Target: L,D-TPase catalytic domain-containing protein, from Pseudomonadota: MIAATDKREGDGRSPAGRWPIRYVFYRPDRVAPPQTALKLVPLSPDDGWSDDPAAPDYNTHVKLPYVPSHEKLWRDDHVYDVIVVLGHNDDPPVPGMGSAIFFHLARPDYSGTEGCVAVAISDMLEFLREAQPGDEVEIR
Starting binder, a nanobody, with both chains numbered sequentially as shown: QVQLVESGGALVQPGGSLRLSCAASGFDFRNTYIRWYRQAPGKEREWVAGMLIAIGFTSYEDSVKGRFTISRDDARNTVYLQMNSLKPEDTAVYYCNVSTLGKYWGQGTQVTVSS

Predicted complex (target, then binder):
Amino acid sequence: MIAATDKREGDGRSPAGRWPIRYVFYRPDRVAPPQTALKLVPLSPDDGWSDDPAAPDYNTHVKLPYVPSHEKLWRDDHVYDVIVVLGHNDDPPVPGMGSAIFFHLARPDYSGTEGCVAVAISDMLEFLREAQPGDEVEIR
Amino acid sequence: QVQLVESGGALVQPGGSLRLSCAASGFDFRNTYIRWYRQAPGKEREWVAGMLIAIGFTSYEDSVKGRFTISRDDARNTVYLQMNSLKPEDTAVYYCNVSTLGKYWGQGTQVTVSS
Repeated sequence: MIAATDKREGDGRSPAGRWPIRYVFYRPDRVAPPQTALKLVPLSPDDGWSDDPAAPDYNTHVKLPYVPSHEKLWRDDHVYDVIVVLGHNDDPPVPGMGSAIFFHLARPDYSGTEGCVAVAISDMLEFLREAQPGDEVEIR
Repeated sequence: QVQLVESGGALVQPGGSLRLSCAASGFDFRNTYIRWYRQAPGKEREWVAGMLIAIGFTSYEDSVKGRFTISRDDARNTVYLQMNSLKPEDTAVYYCNVSTLGKYWGQGTQVTVSS
């Protein structure tokens, strides 16, 4: 983990700090809508997340096709079957200060989770049952 | 080898306090959801509280909310359950568990609240 004041776009690390929970994406073709008090947004193949610091909609949910740099949220693997969006650099986004933190699913062997906030789906679903709007999380 | 060891149970008077420990080894402590359960004689094991380590998220069963607090020591891979304002109804064997252990349960630690 890297301190929040040291986080920069593209450094591959989740910033340490306390971050508000914003809302939840899920794959409606793969998982039933999670039981939660948080806002749920079903994913579709045209969902992306702008990570281009030069874009006016940097660090927001966008629809594809999208010309500036972005991450595609509809993946072939299962790590984004559920995504909890944490509020980092989003009110308003400051170009280059890093995009939102995603708390998402781990692969079964936890490969590729270095620097990420990821857990098994059963743990994610239990978290979602208990989480409330306005809750914050602490990343260390 | 994945292991969770509970300790700290004792006999205490009503209104007393006690801190339980759950020491973890053999797995990635950061990416886990450690849960406390309890089982009174003749009753089903019930969830008490939990902590999702990576994000510091804690949750509590309604009857213990405000009296019990989960904390952690990342250097020792240990989760604590601080139990205050104890009541006779809190008497039980206390267990900690993670999803990767499935249905495995340790010996637990006995908490008895009695005058």

Every structure here, and every rise, fall or draw in binding, is a computational estimate rather than a measurement.

The first design carries I55E. Ile55 sits in CDR2 of the binder, where its side chain lies against the target's Phe103, Phe127 and Val137, and its backbone hydrogen-bonds with the backbone of the target's Glu138. If I55E is made, binding to the target is likely to be much poorer. The model finds no placement of Glu55 that can be trusted, so its contacts cannot be read. A plausible reason is that glutamate brings a negative charge into a greasy site that also has an acidic neighbor, Glu138. The starting binder remains the running best.

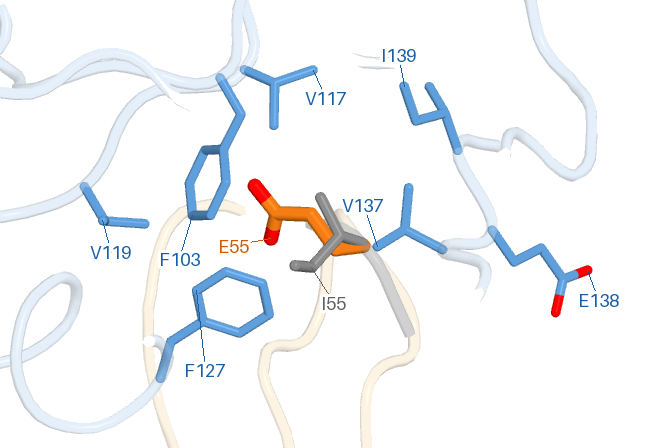
I55E laid onto the earlier design's pose, with the old side chain in gray, the new one in orange and target residues, including Phe103, Phe127, Val137 and Glu138, in blue. Throughout, dashed lines are the polar contacts of just the one model drawn; some don't hold up in repeat predictions, and the text doesn't count them.

The same position is changed again, this time by I55R, which replaces the same isoleucine and puts the same hydrophobic contacts at stake. Carrying I55R, the binder is predicted to bind far worse than the running best. Again no reliable pose emerges for the new side chain. Arginine has the opposite charge to glutamate and might have been expected to suit Glu138, so the sign of the charge is probably not the main problem. More likely, neither charged side chain suits the hydrophobic surroundings. The swap is dropped.

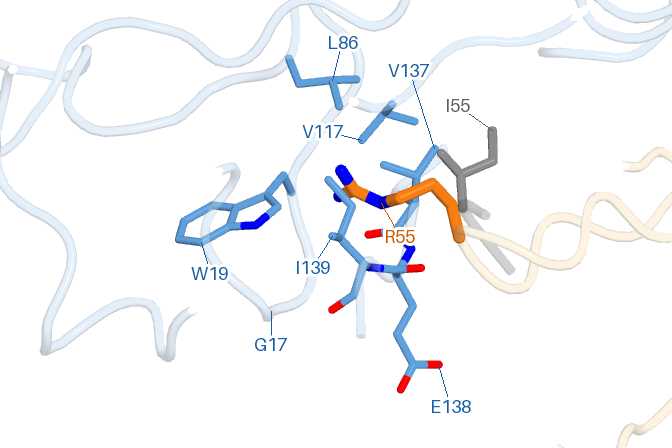
I55R laid onto the earlier design's pose, with target residues including Trp19, Leu86, Val117, Val137 and Glu138.

The next design is T32R, in CDR1. Thr32 has no lasting contact with the target. Under T32R, predicted binding to the target is better. Arg32 now lies against the target's Tyr110, while the binder's Phe57 gives up its contact with the target's Ala131. The likely benefit is that a long, positively charged side chain can rest against an aromatic ring that threonine is too short to use. T32R is carried forward into the running best.

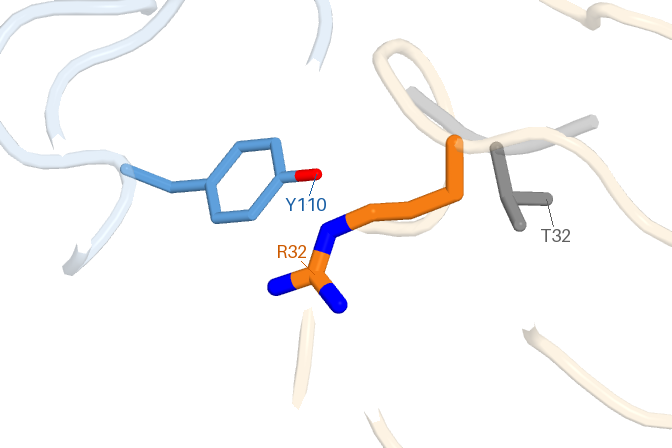
T32R beside the target's Tyr110.

F57G strips a CDR2 side chain back to nothing. Phe57 lies against the target's Phe127 and Glu130, both on a helix. Applied to this binder, F57G is predicted to be neutral for binding the target. Gly57 only grazes Phe127, Glu136 and Val137, and the whole pose shifts. Arg32 gains a salt bridge with the target's Asp123, and Tyr33 gains contact with Phe127 and a hydrogen bond from its own backbone to Asp123. In exchange, Asn31 loses its contacts with Tyr110 and Ala118 and its hydrogen bond to Thr113. The new contacts may offset the lost ones, which would explain the draw. The running best keeps Phe57.

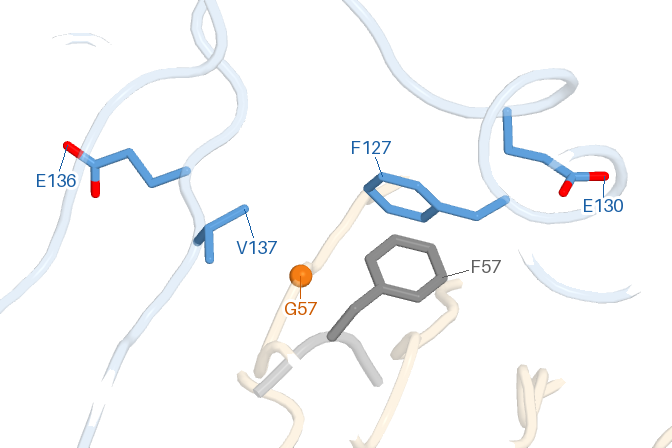
F57G with the target's Phe127, Glu130, Glu136 and Val137.

R35H alters a CDR1 residue that already appears well matched: Arg35 forms salt bridges with the target's Asp123 and Glu126. The binder is altered by R35H, and its predicted grip on the target is thereby tightened. This is a surprise, because His35 does no more than brush Glu126 and both salt bridges are gone. The visible contacts do not explain the gain; they show only that a salt bridge in a model is no guarantee of a better predicted binder. R35H joins T32R in the running best.

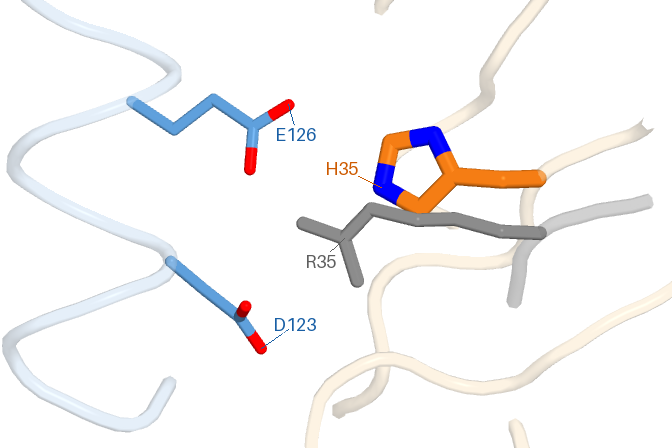
R35H with the target's Asp123 and Glu126.

Two swaps now come together, N31D/F57M. Asn31, in CDR1, nestles against the target's Tyr110 and Ala118, and its side chain hydrogen-bonds to the backbone of Ala118. Phe57 covers Phe127, Glu130 and Ala131. As long as N31D/F57M is included, the binder is expected to underperform the running best by a wide margin. Neither new side chain can be placed with confidence. Aspartate exchanges a neutral amide for a negative charge, which may suit the Ala118 contact less well, but the pair cannot be separated and methionine may share the blame. Neither swap is kept.

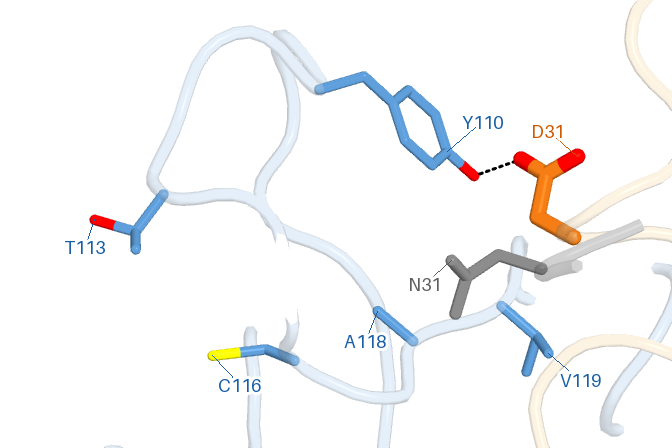
N31D with the target's Tyr110, Thr113, Cys116, Ala118 and Val119.

Y33R/F57M pairs the same methionine with a change at Tyr33, a CDR1 residue whose ring rests on the target's Asp123 and Glu126. If Y33R/F57M is made, binding to the target is likely to be far poorer. Once more the predicted pose is too uncertain to interpret. On charge alone, an arginine facing two acids looks attractive, so simple electrostatics does not account for the result. F57M is common to this design and the previous one, which invites suspicion but proves nothing, since it is never tried alone. The running best is unchanged.

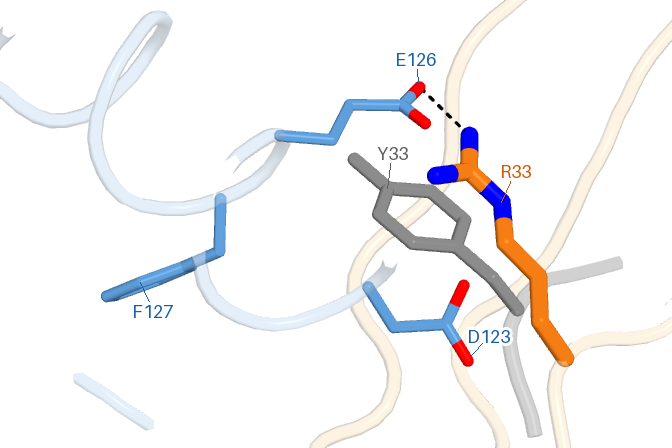
Y33R with the target's Asp123, Glu126 and Phe127.

S59Y enlarges a CDR2 residue at the edge of the same target helix. In the running best, Ser59 has no lasting contact with the target. Carrying S59Y, the binder is predicted to bind about as well as the running best. Tyr59 does find partners: it hydrogen-bonds to the target's Glu126 and lies along Glu126 and Glu130. Why these additions bring no predicted gain is not evident from the contacts. Ser59 stays.

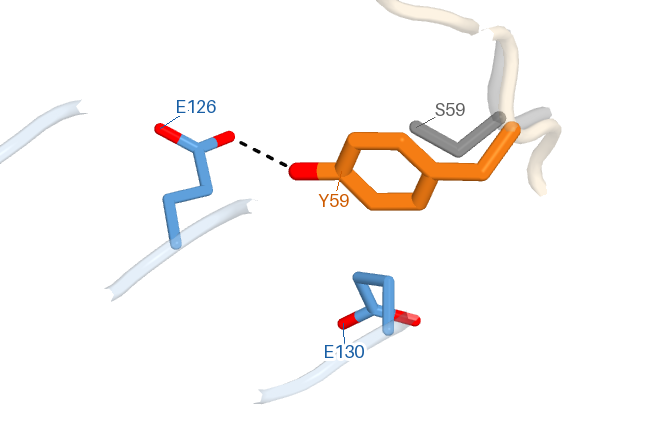
S59Y with the target's Glu126 and Glu130.

N31M returns to Asn31, with its contacts to Tyr110 and Ala118 and its hydrogen bond to the Ala118 backbone. Under N31M, predicted binding to the target is worse. Met31 touches Tyr110 and Thr113 instead. Elsewhere, Phe57 reaches the target's Asp135 and Ser99 hydrogen-bonds to Glu126, but Arg32 leaves Tyr110 and Arg72 loses its hydrogen bond to the backbone of Glu138. Methionine can fill space but has no polar group to replace the asparagine's hydrogen bond, a likely part of the cost. Asn31 is retained.

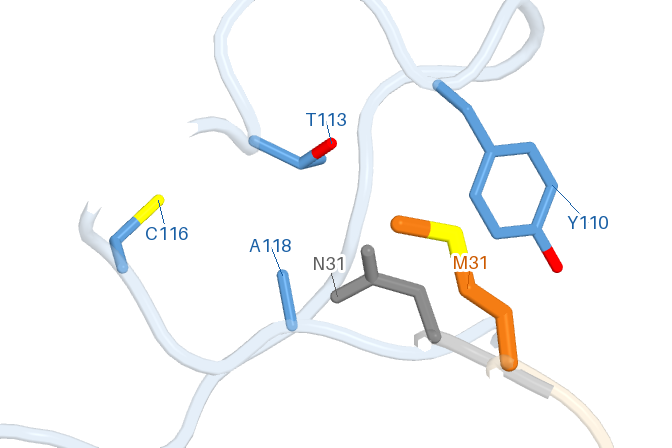
N31M with the target's Tyr110, Thr113, Cys116 and Ala118.

L52I/S99R changes two loops at once. Leu52, in CDR2, sits against the target's Phe103, Val119 and Phe127; Ser99, in CDR3, makes only slight contact with Asp123 and Glu126. Applied to this binder, L52I/S99R is predicted to be beneficial for binding the target. Ile52 touches the target more lightly than leucine did, grazing Val119, Asp123 and Phe127, whereas Arg99 forms a salt bridge with Glu126. Arg30 also gains a hydrogen bond to the backbone of the target's Arg140, and Ser59 one to Glu130. The new opposite-charge pairing is the most visible candidate for the gain, though the two swaps are not separated here. Both enter the running best, alongside T32R and R35H.

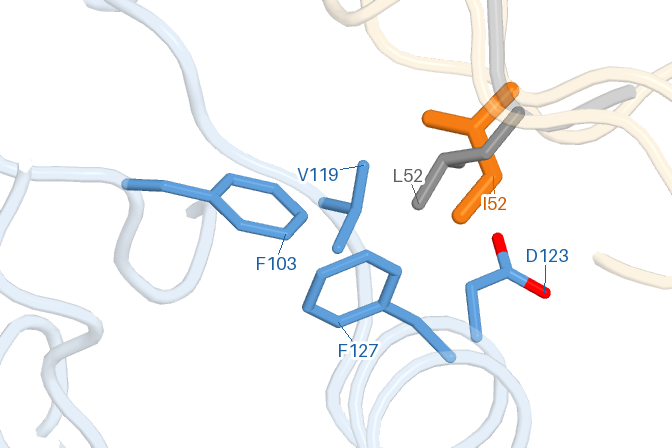
L52I with the target's Phe103, Val119, Asp123 and Phe127.

Y33F/I55V makes two small trims. Y33F removes a hydroxyl from the ring resting on Asp123 and Glu126; I55V shortens the side chain held among Phe103, Phe127 and Val137. The binder is altered by Y33F/I55V, and its predicted grip on the target is thereby greatly loosened. Phe33 keeps its neighbors, adding Phe127 and a backbone hydrogen bond to Asp123. Val55 keeps the backbone pairing with Glu138 but exchanges Phe127 for Val117. Further away, Arg30 loses Met1 and the Arg140 backbone, and Arg72 loses its hydrogen bond to the backbone of Glu138. Valine's smaller size may leave the hydrophobic site less well filled, but this design alone cannot divide the blame. The running best stands.

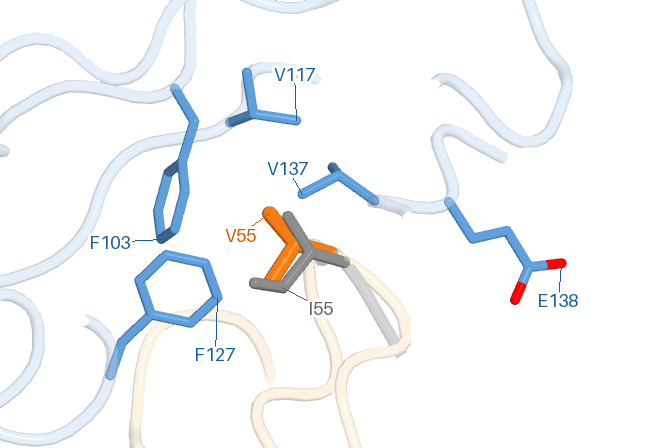
I55V with the target's Phe103, Val117, Phe127, Val137 and Glu138.

I55V/S59Y combines that valine with the tyrosine seen earlier. Ser59 now hydrogen-bonds to the target's Glu130, a contact it lacked when S59Y was first made. As long as I55V/S59Y is included, the binder is expected to fall far short of the running best. Neither new residue has a dependable pose. Both swaps could contribute, one by removing hydrophobic bulk and the other by displacing a serine that is now engaged. Neither is carried forward.

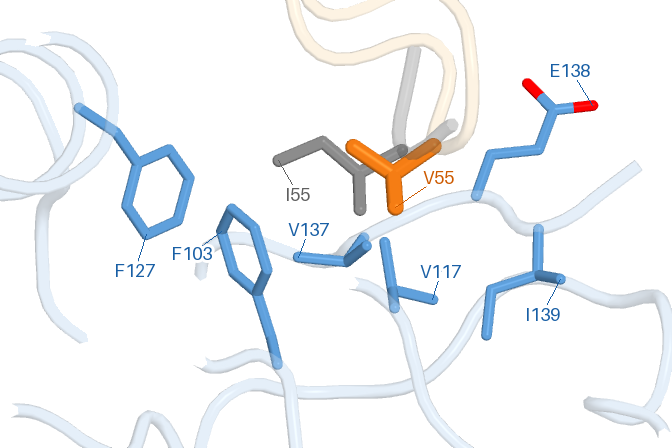
I55V with target residues including Phe103, Val117, Phe127, Val137 and Glu138.

R99Y tests the CDR3 arginine and its salt bridge with the target's Glu126. If R99Y is made, binding to the target is likely to be much poorer. Tyr99 settles into no lasting contact, and elsewhere Arg30 leaves Met1 and Arg72 loses its salt bridge with Glu138. Tyrosine is aromatic but uncharged, so it cannot replace the ionic contact, which is the probable reason for the fall. Arg99 remains.

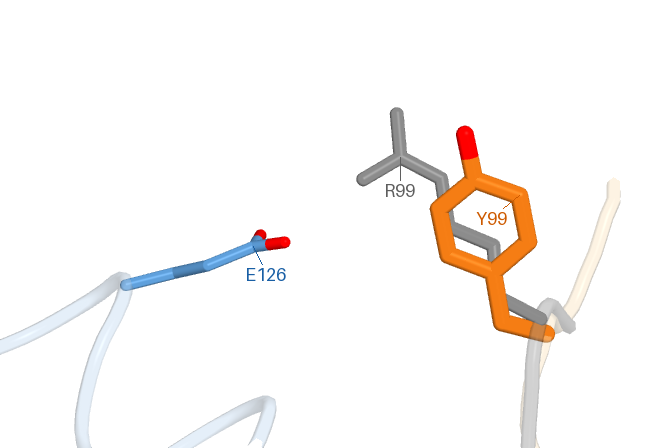
R99Y with the target's Glu126.

Y33F now appears by itself, again removing only the hydroxyl from the ring on Asp123 and Glu126. Carrying Y33F, the binder is predicted to bind much like the running best. Phe33 lies against the same two acids, and the only loss is Arg30's contact with Met1. The tyrosine hydroxyl had no hydrogen bond to the target in the model, so its removal probably costs little. This also shifts suspicion for the earlier Y33F/I55V result toward I55V, or toward the combination. Tyr33 is kept.

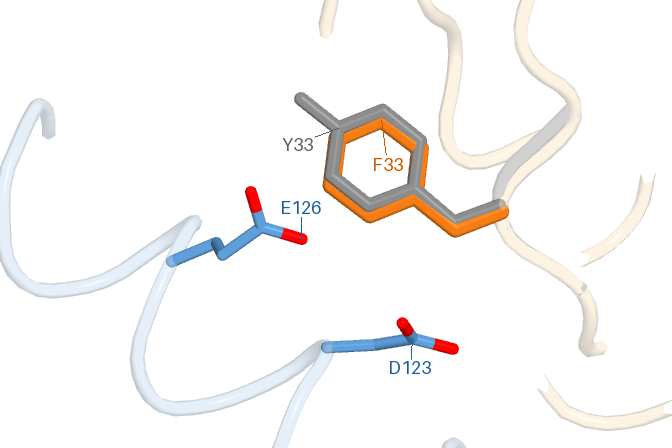
Y33F with the target's Asp123 and Glu126.

S59Y is also made alone, on a binder that now has Ile52 and Arg99, and with Ser59 hydrogen-bonded to Glu130. Under S59Y, predicted binding to the target is far worse. No trustworthy pose is found for Tyr59. The same swap was neutral before L52I/S99R, so its effect depends on its surroundings; the much larger side chain may no longer fit as the loops are now arranged. Ser59 stays.

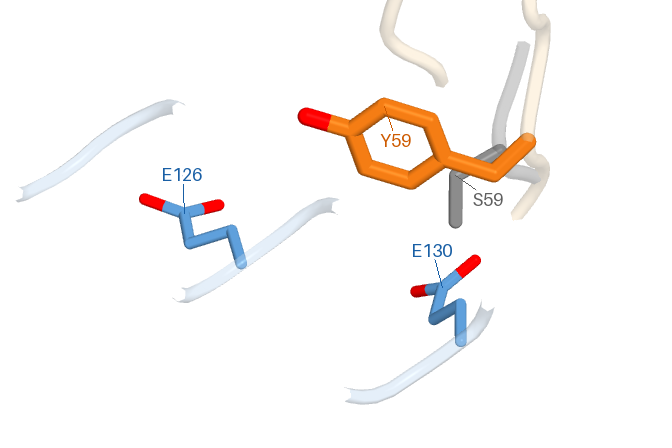
S59Y laid onto the earlier design's pose, with the target's Glu126 and Glu130.

The overall best is therefore the design carrying T32R/R35H/L52I/S99R, predicted to bind far better than the starting binder: QVQLVESGGALVQPGGSLRLSCAASGFDFRNRYIHWYRQAPGKEREWVAGMIIAIGFTSYEDSVKGRFTISRDDARNTVYLQMNSLKPEDTAVYYCNVRTLGKYWGQGTQVTVSS

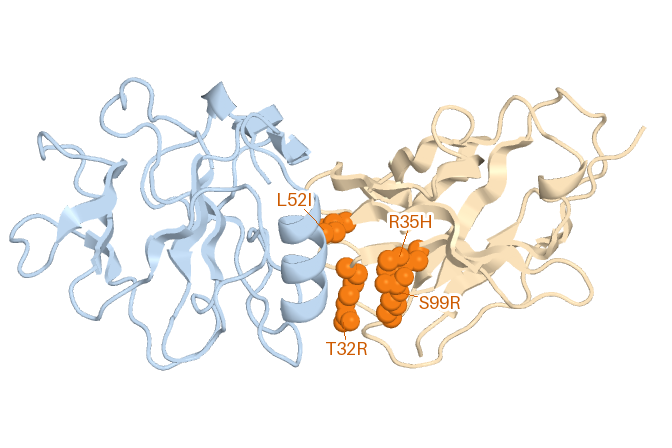
The whole final complex, with the target in pale blue, the binder in pale orange and the side chains that differ from the start as orange spheres.

For this target, the predictions favor a hydrophobic anchor at position 55, set among the target's Phe103, Phe127 and Val137. Isoleucine serves best; either charge is strongly disfavored, and valine is suspect, though tried only in pairs. Position 99 favors arginine, facing Glu126, over tyrosine. Position 32 favors arginine against Tyr110, and position 31 favors asparagine, whose polar side chain reaches the Ala118 backbone; methionine is worse there, and aspartate is doubtful. Position 33 needs an aromatic ring more than a hydroxyl, with arginine in doubt because it came with F57M. Position 59 favors a small serine in the final setting. Position 57 is less clear: phenylalanine is kept, glycine was neutral in an earlier setting, and methionine appears only in failing pairs. Histidine at 35 is favored without an obvious reason, and isoleucine at 52 is supported only alongside S99R. The broad advice is to match the target's acidic helix with well-placed positive charge, keep charge out of the greasy site, and recheck a swap whenever its neighbors change.